The target is thioredoxin: MATTRQFSSFSDLLATTDKPLLVDFYADWCGPCRMMAPILEQVKKHLKSEVEVVKIDSERYPQLSSQYHVQALPTLILFHRGREVQRWEGVQPPEVLIDAIRRL

The starting binder is a nanobody, numbered sequentially along its chain: QVQLQESGGGLVQAGGSLRLSCAASGRTSSIYAVGWFRQAPGTEREFVAAIKWNSGSTYYADSVKGRFTISIDKAKNTVYLQMNSLKPEDTAVYYCAAYVYLTRYVLYAYWGQGTQVTVSS

Modelled complex:
């Protein structure tokens, strides 16, 4: 139930979201991943309604990590109009993410 | 790069025990954590247990807590999953994954090929 609903919910999000979607693949035990939380808050604060930010727990949804070939934590993937536009492996400064989103 | 080989799977009666091994080779000095996952046919892969390489901190899925124990032998670069009180619903292919620092800012995952565990009633 929850697995099917969550998988369908992410697919639905990709299909229905018309603004940039920044996805953060993480795990609770992942030390570097914890550094991304304040960075993503800065990105959301700066871009407000210009971006949708979603975090995906790789322990809970390893099938999504496999589907998108995520092999590193954290991995950030920027989607626009249902397509992957850019990805980053590892902690990124907020300026890098903001600039990438603004250029869409 | 890190290579992982699972072993120790097999057929066991319900209530029985089995110990899985995950042997790591290659650049093992940068391993941060090793986890076990499992997947039964027609289901999604699910988390089972993980251990941090240096601290020995352990993490368990609720469904296995109290029955499974993850441990590490650093001298052999091997992580074990001791599975006790096995149930038919534990039947799955079990995979280990090693999370390795590429830099201090990123962990990269390496996966084994899996080992079959079948628990008969």

All structures and binding outcomes here come from computer prediction, and none has been measured in an experiment.

The first trial makes V106I in the binder's CDR3. Next to the starting design, the variant is predicted to bind about equally well. Val106 lies against the target's Glu89 and Gly90, and the longer isoleucine also reaches Ala72. The extra contact brings no evident benefit, so the starting design remains the running best.

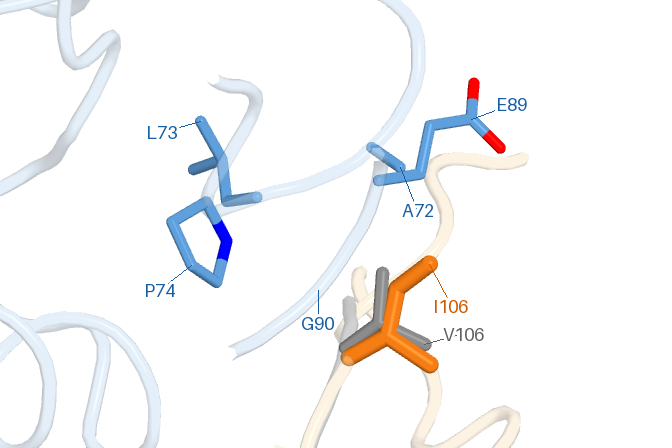
V106I beside the target's Ala72, Glu89 and Gly90, with the old side chain in gray, the new one in orange and target residues in blue. Throughout, dashed lines are the polar contacts of just the one model drawn; the text goes by what most predictions agree on, which may be fewer bonds.

Once Y99D is introduced into CDR3, the predicted interaction weakens sharply. The binder's Tyr99 rests against the target's Trp29, whereas the aspartate variant cannot be placed reliably on the target. A short, charged side chain is probably a poor partner for the broad tryptophan ring. Tyr99 stays.

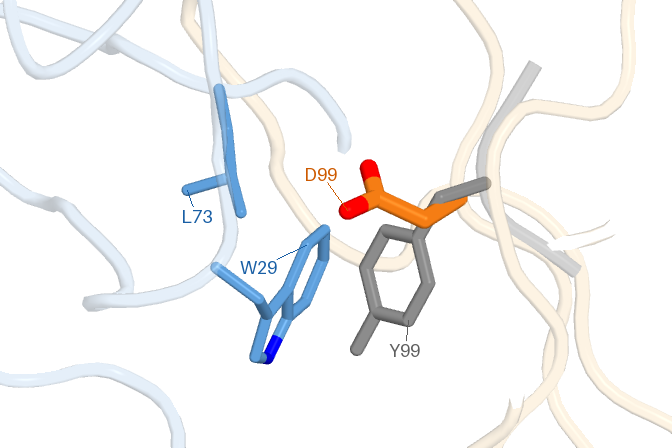
Y99D, overlaid on the earlier design's pose, with the target's Trp29 and Leu73.

In comparison to the running best, the binder carrying A109I in CDR3 shows a gain in predicted affinity. Ala109 holds the target only through a backbone hydrogen bond with Gln71. Isoleucine keeps that bond and adds packing against the target's Gln71 and Ala72, likely covering surface that a methyl group cannot reach. This variant becomes the running best.

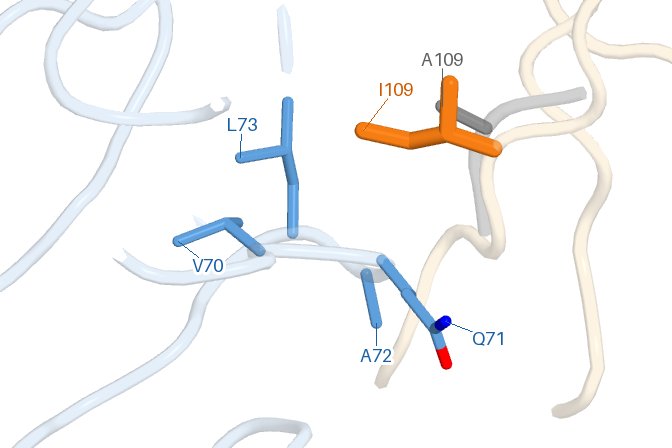
A109I with the target's Val70, Gln71, Ala72 and Leu73.

The next trial combines Y105N and L107I in CDR3, and its predicted binding trails the running best by a wide margin. Both positions keep their backbone hydrogen bonds, to the target's Val91 and Leu73 respectively. However, Asn105 loses the tyrosine's contact with the target's Met35, Ile107 loses the leucine's contact with Cys30, and the binder's Ile109 comes away from Ala72. Reduced nonpolar packing is a plausible cause, though the mutations cannot be judged separately. Neither is kept.

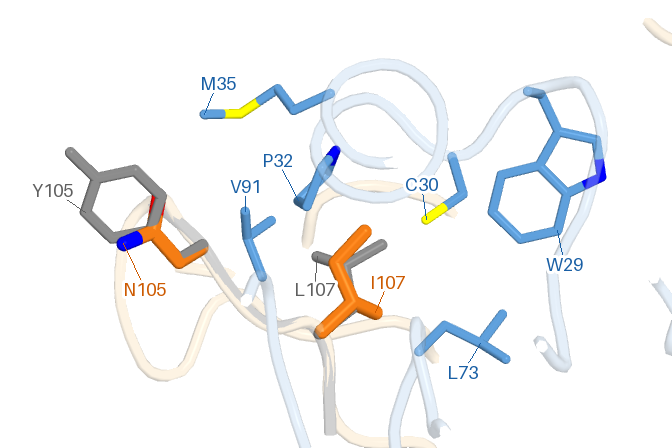
Y105N and L107I with the target's Cys30, Pro32, Met35, Leu73 and Val91.

Grafting L107A alone onto the running best greatly loosens its modelled grip. Alanine retains the backbone bond to the target's Leu73 and still touches Pro32, but falls short of Cys30. Elsewhere, the binder gains contacts with the target's Trp29 and Leu73 while its framework loses those with Glu59, Pro62 and Gln63. Leucine seems to fill a space that helps seat the whole binder, and it stays.

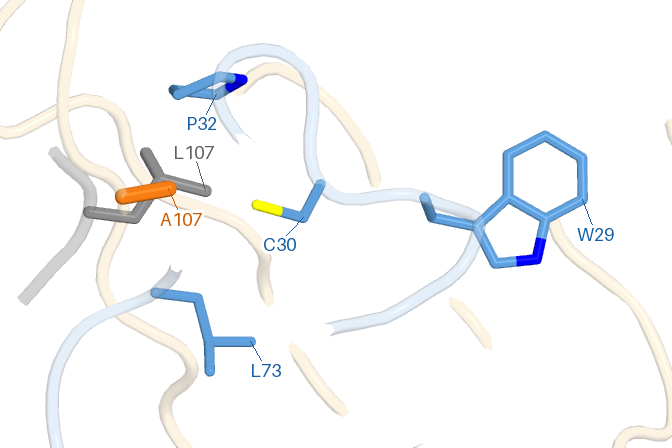
L107A with the target's Trp29, Cys30, Pro32 and Leu73.

With the running best as the baseline, the CDR3 pair L107F and Y108N lowers predicted affinity steeply. Phe107 touches the target's Trp29, Cys30 and Leu73 but leaves Pro32, and Asn108 hydrogen-bonds to the backbone of the target's Gln71, whose side chain Tyr108 engaged. The binder shifts, so that its Glu44 trades the target's Gln63 for Arg60 and Tyr61, and its Tyr32 loses a hydrogen bond to Trp29. Even a new salt bridge with Arg60 evidently fails to compensate, and the pair is dropped.

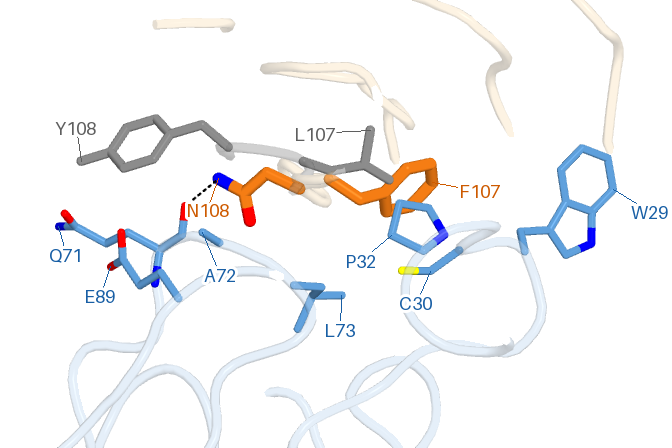
L107F and Y108N with the target's Trp29, Cys30, Pro32, Gln71 and Ala72.

Next to the running best, the L107W variant is predicted to bind far worse. Leucine nestles against the target's Cys30 and Pro32, but with tryptophan no dependable binding arrangement emerges. The rigid double ring is probably too large for this space, and Leu107 is retained.

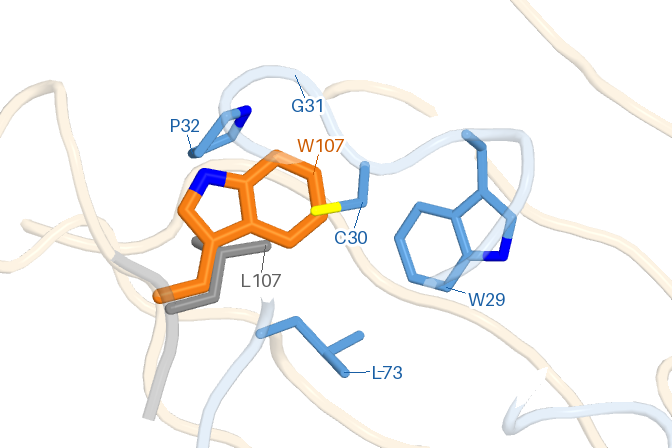
L107W with the target's Trp29, Cys30, Gly31, Pro32 and Leu73.

Once Y99F is introduced, the modelled interaction weakens. In the running best, Tyr99 touches the target's Trp29 and Leu73, and phenylalanine does the same. The mutation removes only a hydroxyl, which suggests that this group matters, although the contacts do not show how. Tyrosine stays.

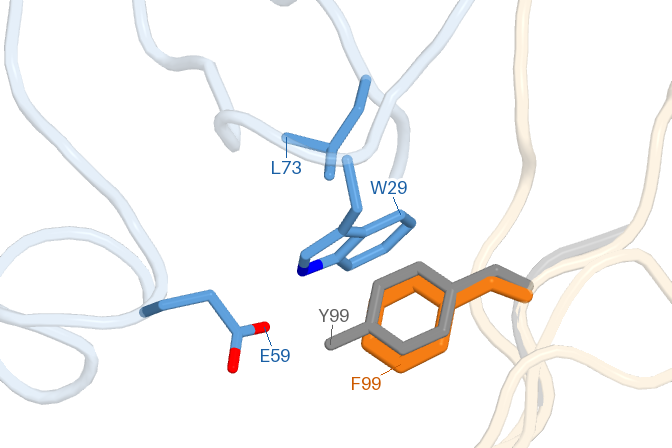
Y99F with the target's Trp29, Glu59 and Leu73.

In comparison to the running best, the binder carrying I109Y shows a large loss of predicted affinity. Tyrosine preserves the backbone bond and packing with the target's Gln71 but contacts Leu73 in place of Ala72. The binder's neighboring Tyr108 also switches its hydrogen bond from the target's Gln71 to Glu89. A long, flat ring seems to fit here less well than a compact branched chain, so the mutation is discarded.

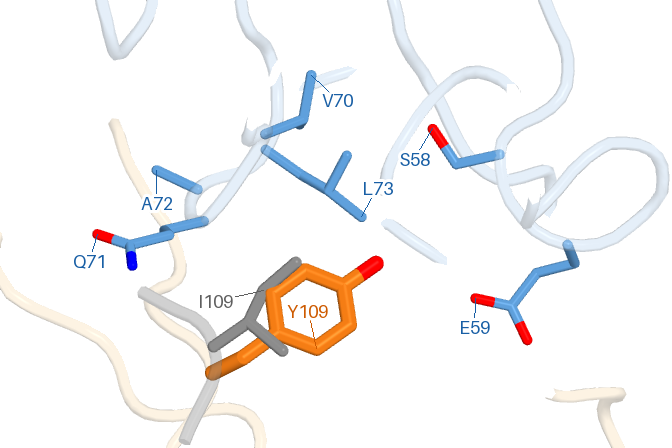
I109Y with the target's Val70, Gln71, Ala72 and Leu73.

Predicted binding by the I109V variant trails that of the running best. Valine, one carbon shorter, keeps its hold on the target's Gln71 but misses Ala72. The binder's Ala33 and Lys52 also lose touch with the target's Trp29, and Lys52 moves away from the like-charged Arg34. Isoleucine's reach to Ala72 may be part of its advantage, and it is kept.

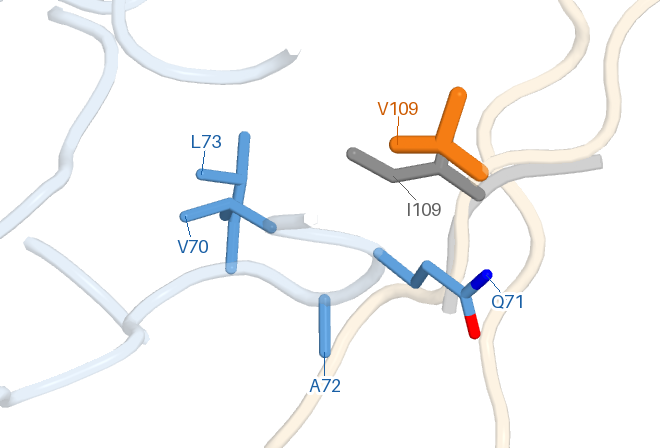
I109V with the target's Val70, Gln71, Ala72 and Leu73.

Grafting V106K onto the running best loosens its predicted grip. Lysine keeps valine's contacts with the target's Glu89 and Gly90, reaches Ala72 and forms a salt bridge with Glu89, while the binder's Ile109 loses Ala72. That loss, or the cost of stripping water from a charged group, may outweigh the new ion pair. Val106 remains.

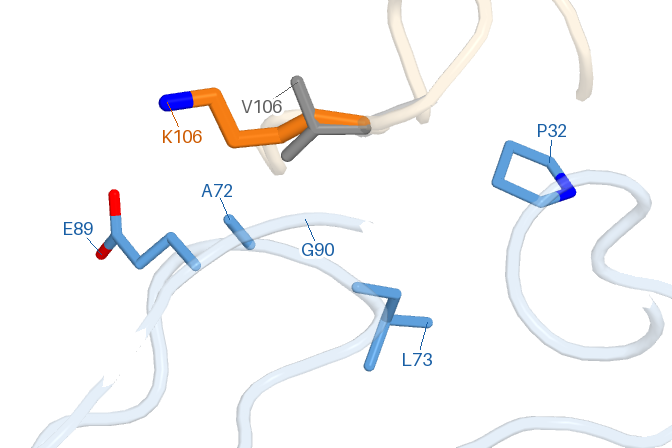
V106K with the target's Ala72, Glu89 and Gly90.

With the running best as the baseline, Y101R in CDR3 raises predicted affinity. Tyr101 leans on the target's Pro32, whereas arginine makes no persistent contact with the target. The contacts therefore do not explain the gain, though they suggest that the ring is dispensable. The variant becomes the running best.

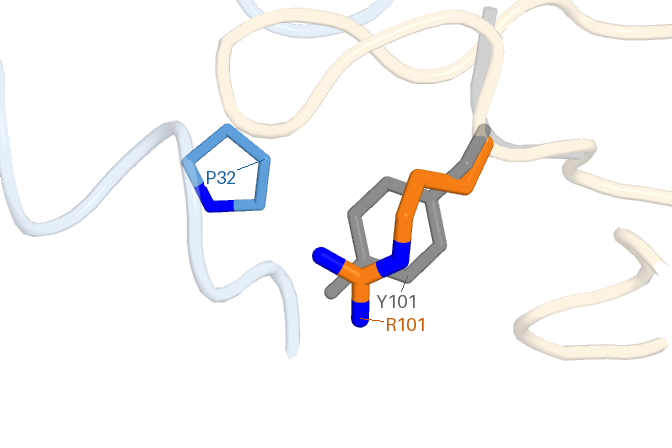
Y101R with the target's Pro32.

Next to this running best, the Y108R variant is expected to bind about equally well. Tyr108 now lies against the target's Ala72 and Glu89 and hydrogen-bonds to the latter, while arginine touches and hydrogen-bonds to Gln71. One polar attachment appears to substitute for another, and the running best is unchanged.

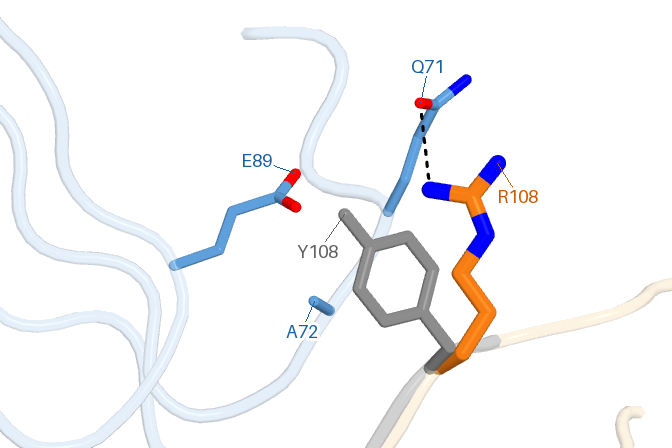
Y108R with the target's Gln71, Ala72 and Glu89.

Once S30R is introduced into CDR1, the predicted interaction persists essentially unaltered. Neither serine nor arginine engages the target in a lasting way, which probably explains why so different a side chain has so little effect. The mutation is not carried forward.

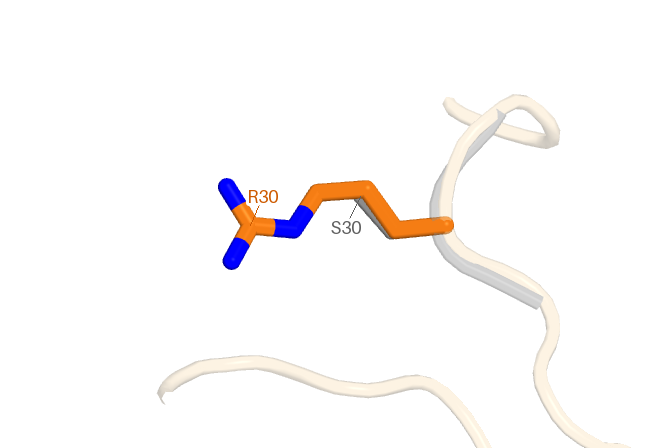
S30R, with no target residue near enough to be drawn.

In comparison to the running best, the binder carrying L107F alone shows a large loss of predicted affinity. Phenylalanine retains leucine's contacts with the target's Cys30 and Pro32 and the backbone bond to Leu73, and it adds Trp29. The binder's Arg45 reaches the target's Pro62, but its Tyr32 loses a hydrogen bond to the backbone of Gly31. Since both smaller and larger replacements fare poorly, this site seems to select for leucine's shape. Leu107 stays.

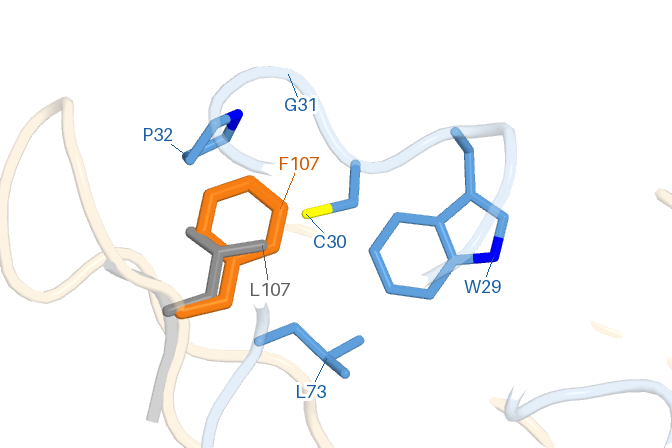
L107F with the target's Trp29, Cys30, Gly31, Pro32 and Leu73.

Modelled binding by a variant with both R104W and Y108T in CDR3 falls far behind that of the running best. Arg104 only grazes the target's Pro32 and Met35. Tryptophan settles against Met35, while the binder's Tyr105 loses that contact and gains one with Gly90. Thr108 gives up tyrosine's hydrogen bond to the target's Glu89 and merely brushes Gln71 and Ala72. Either displacing Tyr105 or shortening residue 108 could be responsible, and both mutations are dropped.

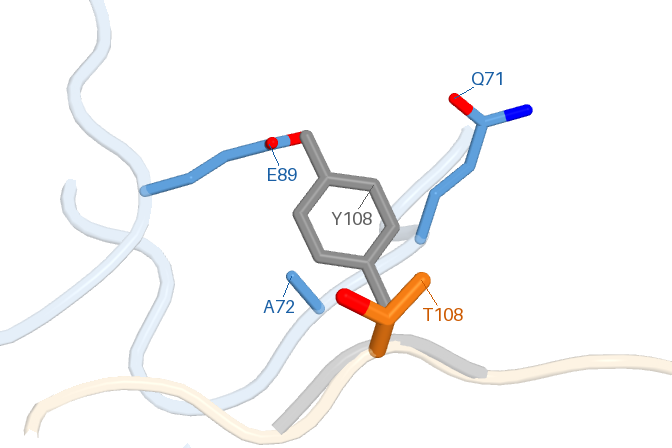
Y108T with the target's Gln71, Ala72 and Glu89.

Grafting K52L in CDR2 together with Y108R onto the running best improves its predicted grip. Lys52 hardly meets the target's Trp29, whereas leucine sits against it, offering a nonpolar surface suited to the ring. Arg108 replaces tyrosine's packing and hydrogen bond with a salt bridge to the target's Glu89. Y108R alone made little difference on the same background, which points to K52L or to the combination, as Arg108 finds a different partner here. Both mutations enter the running best.

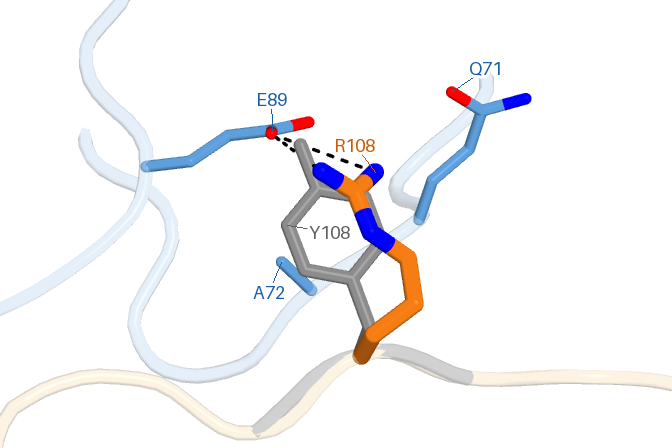
Y108R with the target's Gln71, Ala72 and Glu89.

With the running best as the baseline, I109G lowers predicted affinity drastically. Isoleucine supplies a backbone bond to the target's Gln71 and packing against Gln71 and Ala72, while the glycine variant has no trustworthy placement on the target. Removing the side chain takes away that packing and may leave the loop too flexible. Ile109 is retained.

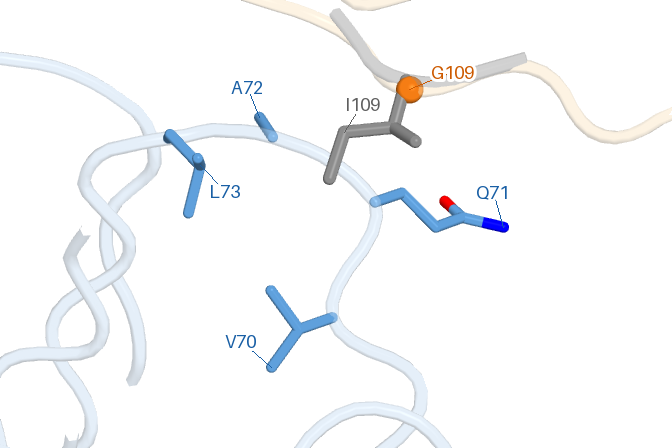
I109G, overlaid on the earlier design's pose, with the target's Val70, Gln71, Ala72 and Leu73.

The best design overall carries K52L, Y101R, Y108R and A109I, and is predicted to bind far better than the start, with a confidently modelled interface: QVQLQESGGGLVQAGGSLRLSCAASGRTSSIYAVGWFRQAPGTEREFVAAILWNSGSTYYADSVKGRFTISIDKAKNTVYLQMNSLKPEDTAVYYCAAYVRLTRYVLRIYWGQGTQVTVSS

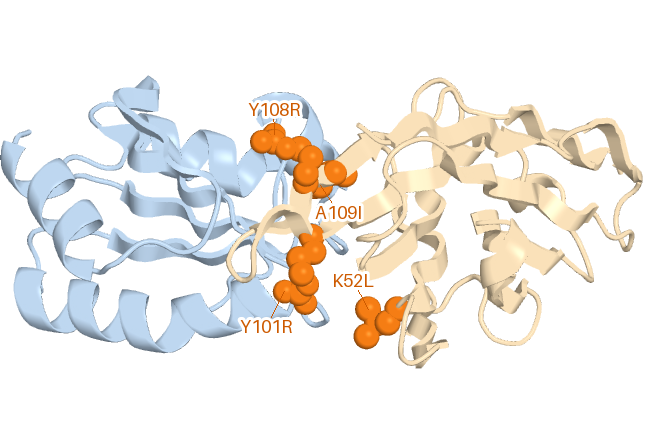
The final complex, with the target in pale blue, the binder in pale orange and the side chains that differ from the start as orange spheres.

Against thioredoxin, the predictions favor a CDR3 whose residues 105, 107 and 109 form backbone hydrogen bonds with the target's Val91, Leu73 and Gln71, supported by closely fitting side chains. Binder position 107 prefers leucine against the target's Cys30 and Pro32, and position 109 prefers isoleucine against Gln71 and Ala72. The binder's Tyr105 covers the target's Met35 and Val91, although its contribution is never tested alone, and position 106 accepts valine or isoleucine.

The predictions also favor aromatic and nonpolar company for the target's Trp29, supplied by the binder's Tyr32, Ala33, Leu52, Tyr59 and Tyr99, with tyrosine preferred at 99 even over phenylalanine. The binder's framework residues Phe37, Glu44 and Phe47, left unmutated, meet the target's Pro62, Gln63 and Glu59. Binder position 108 accepts tyrosine or arginine, both able to reach the target's Glu89, and arginine is favored at 101 for reasons the contacts leave open.

The changes to avoid in the binder, according to these predictions, are alanine or aromatic rings at 107, smaller residues or tyrosine at 109, aspartate at 99 and lysine at 106. An added contact or salt bridge does not by itself improve predicted binding, especially when it comes at the expense of the existing fit.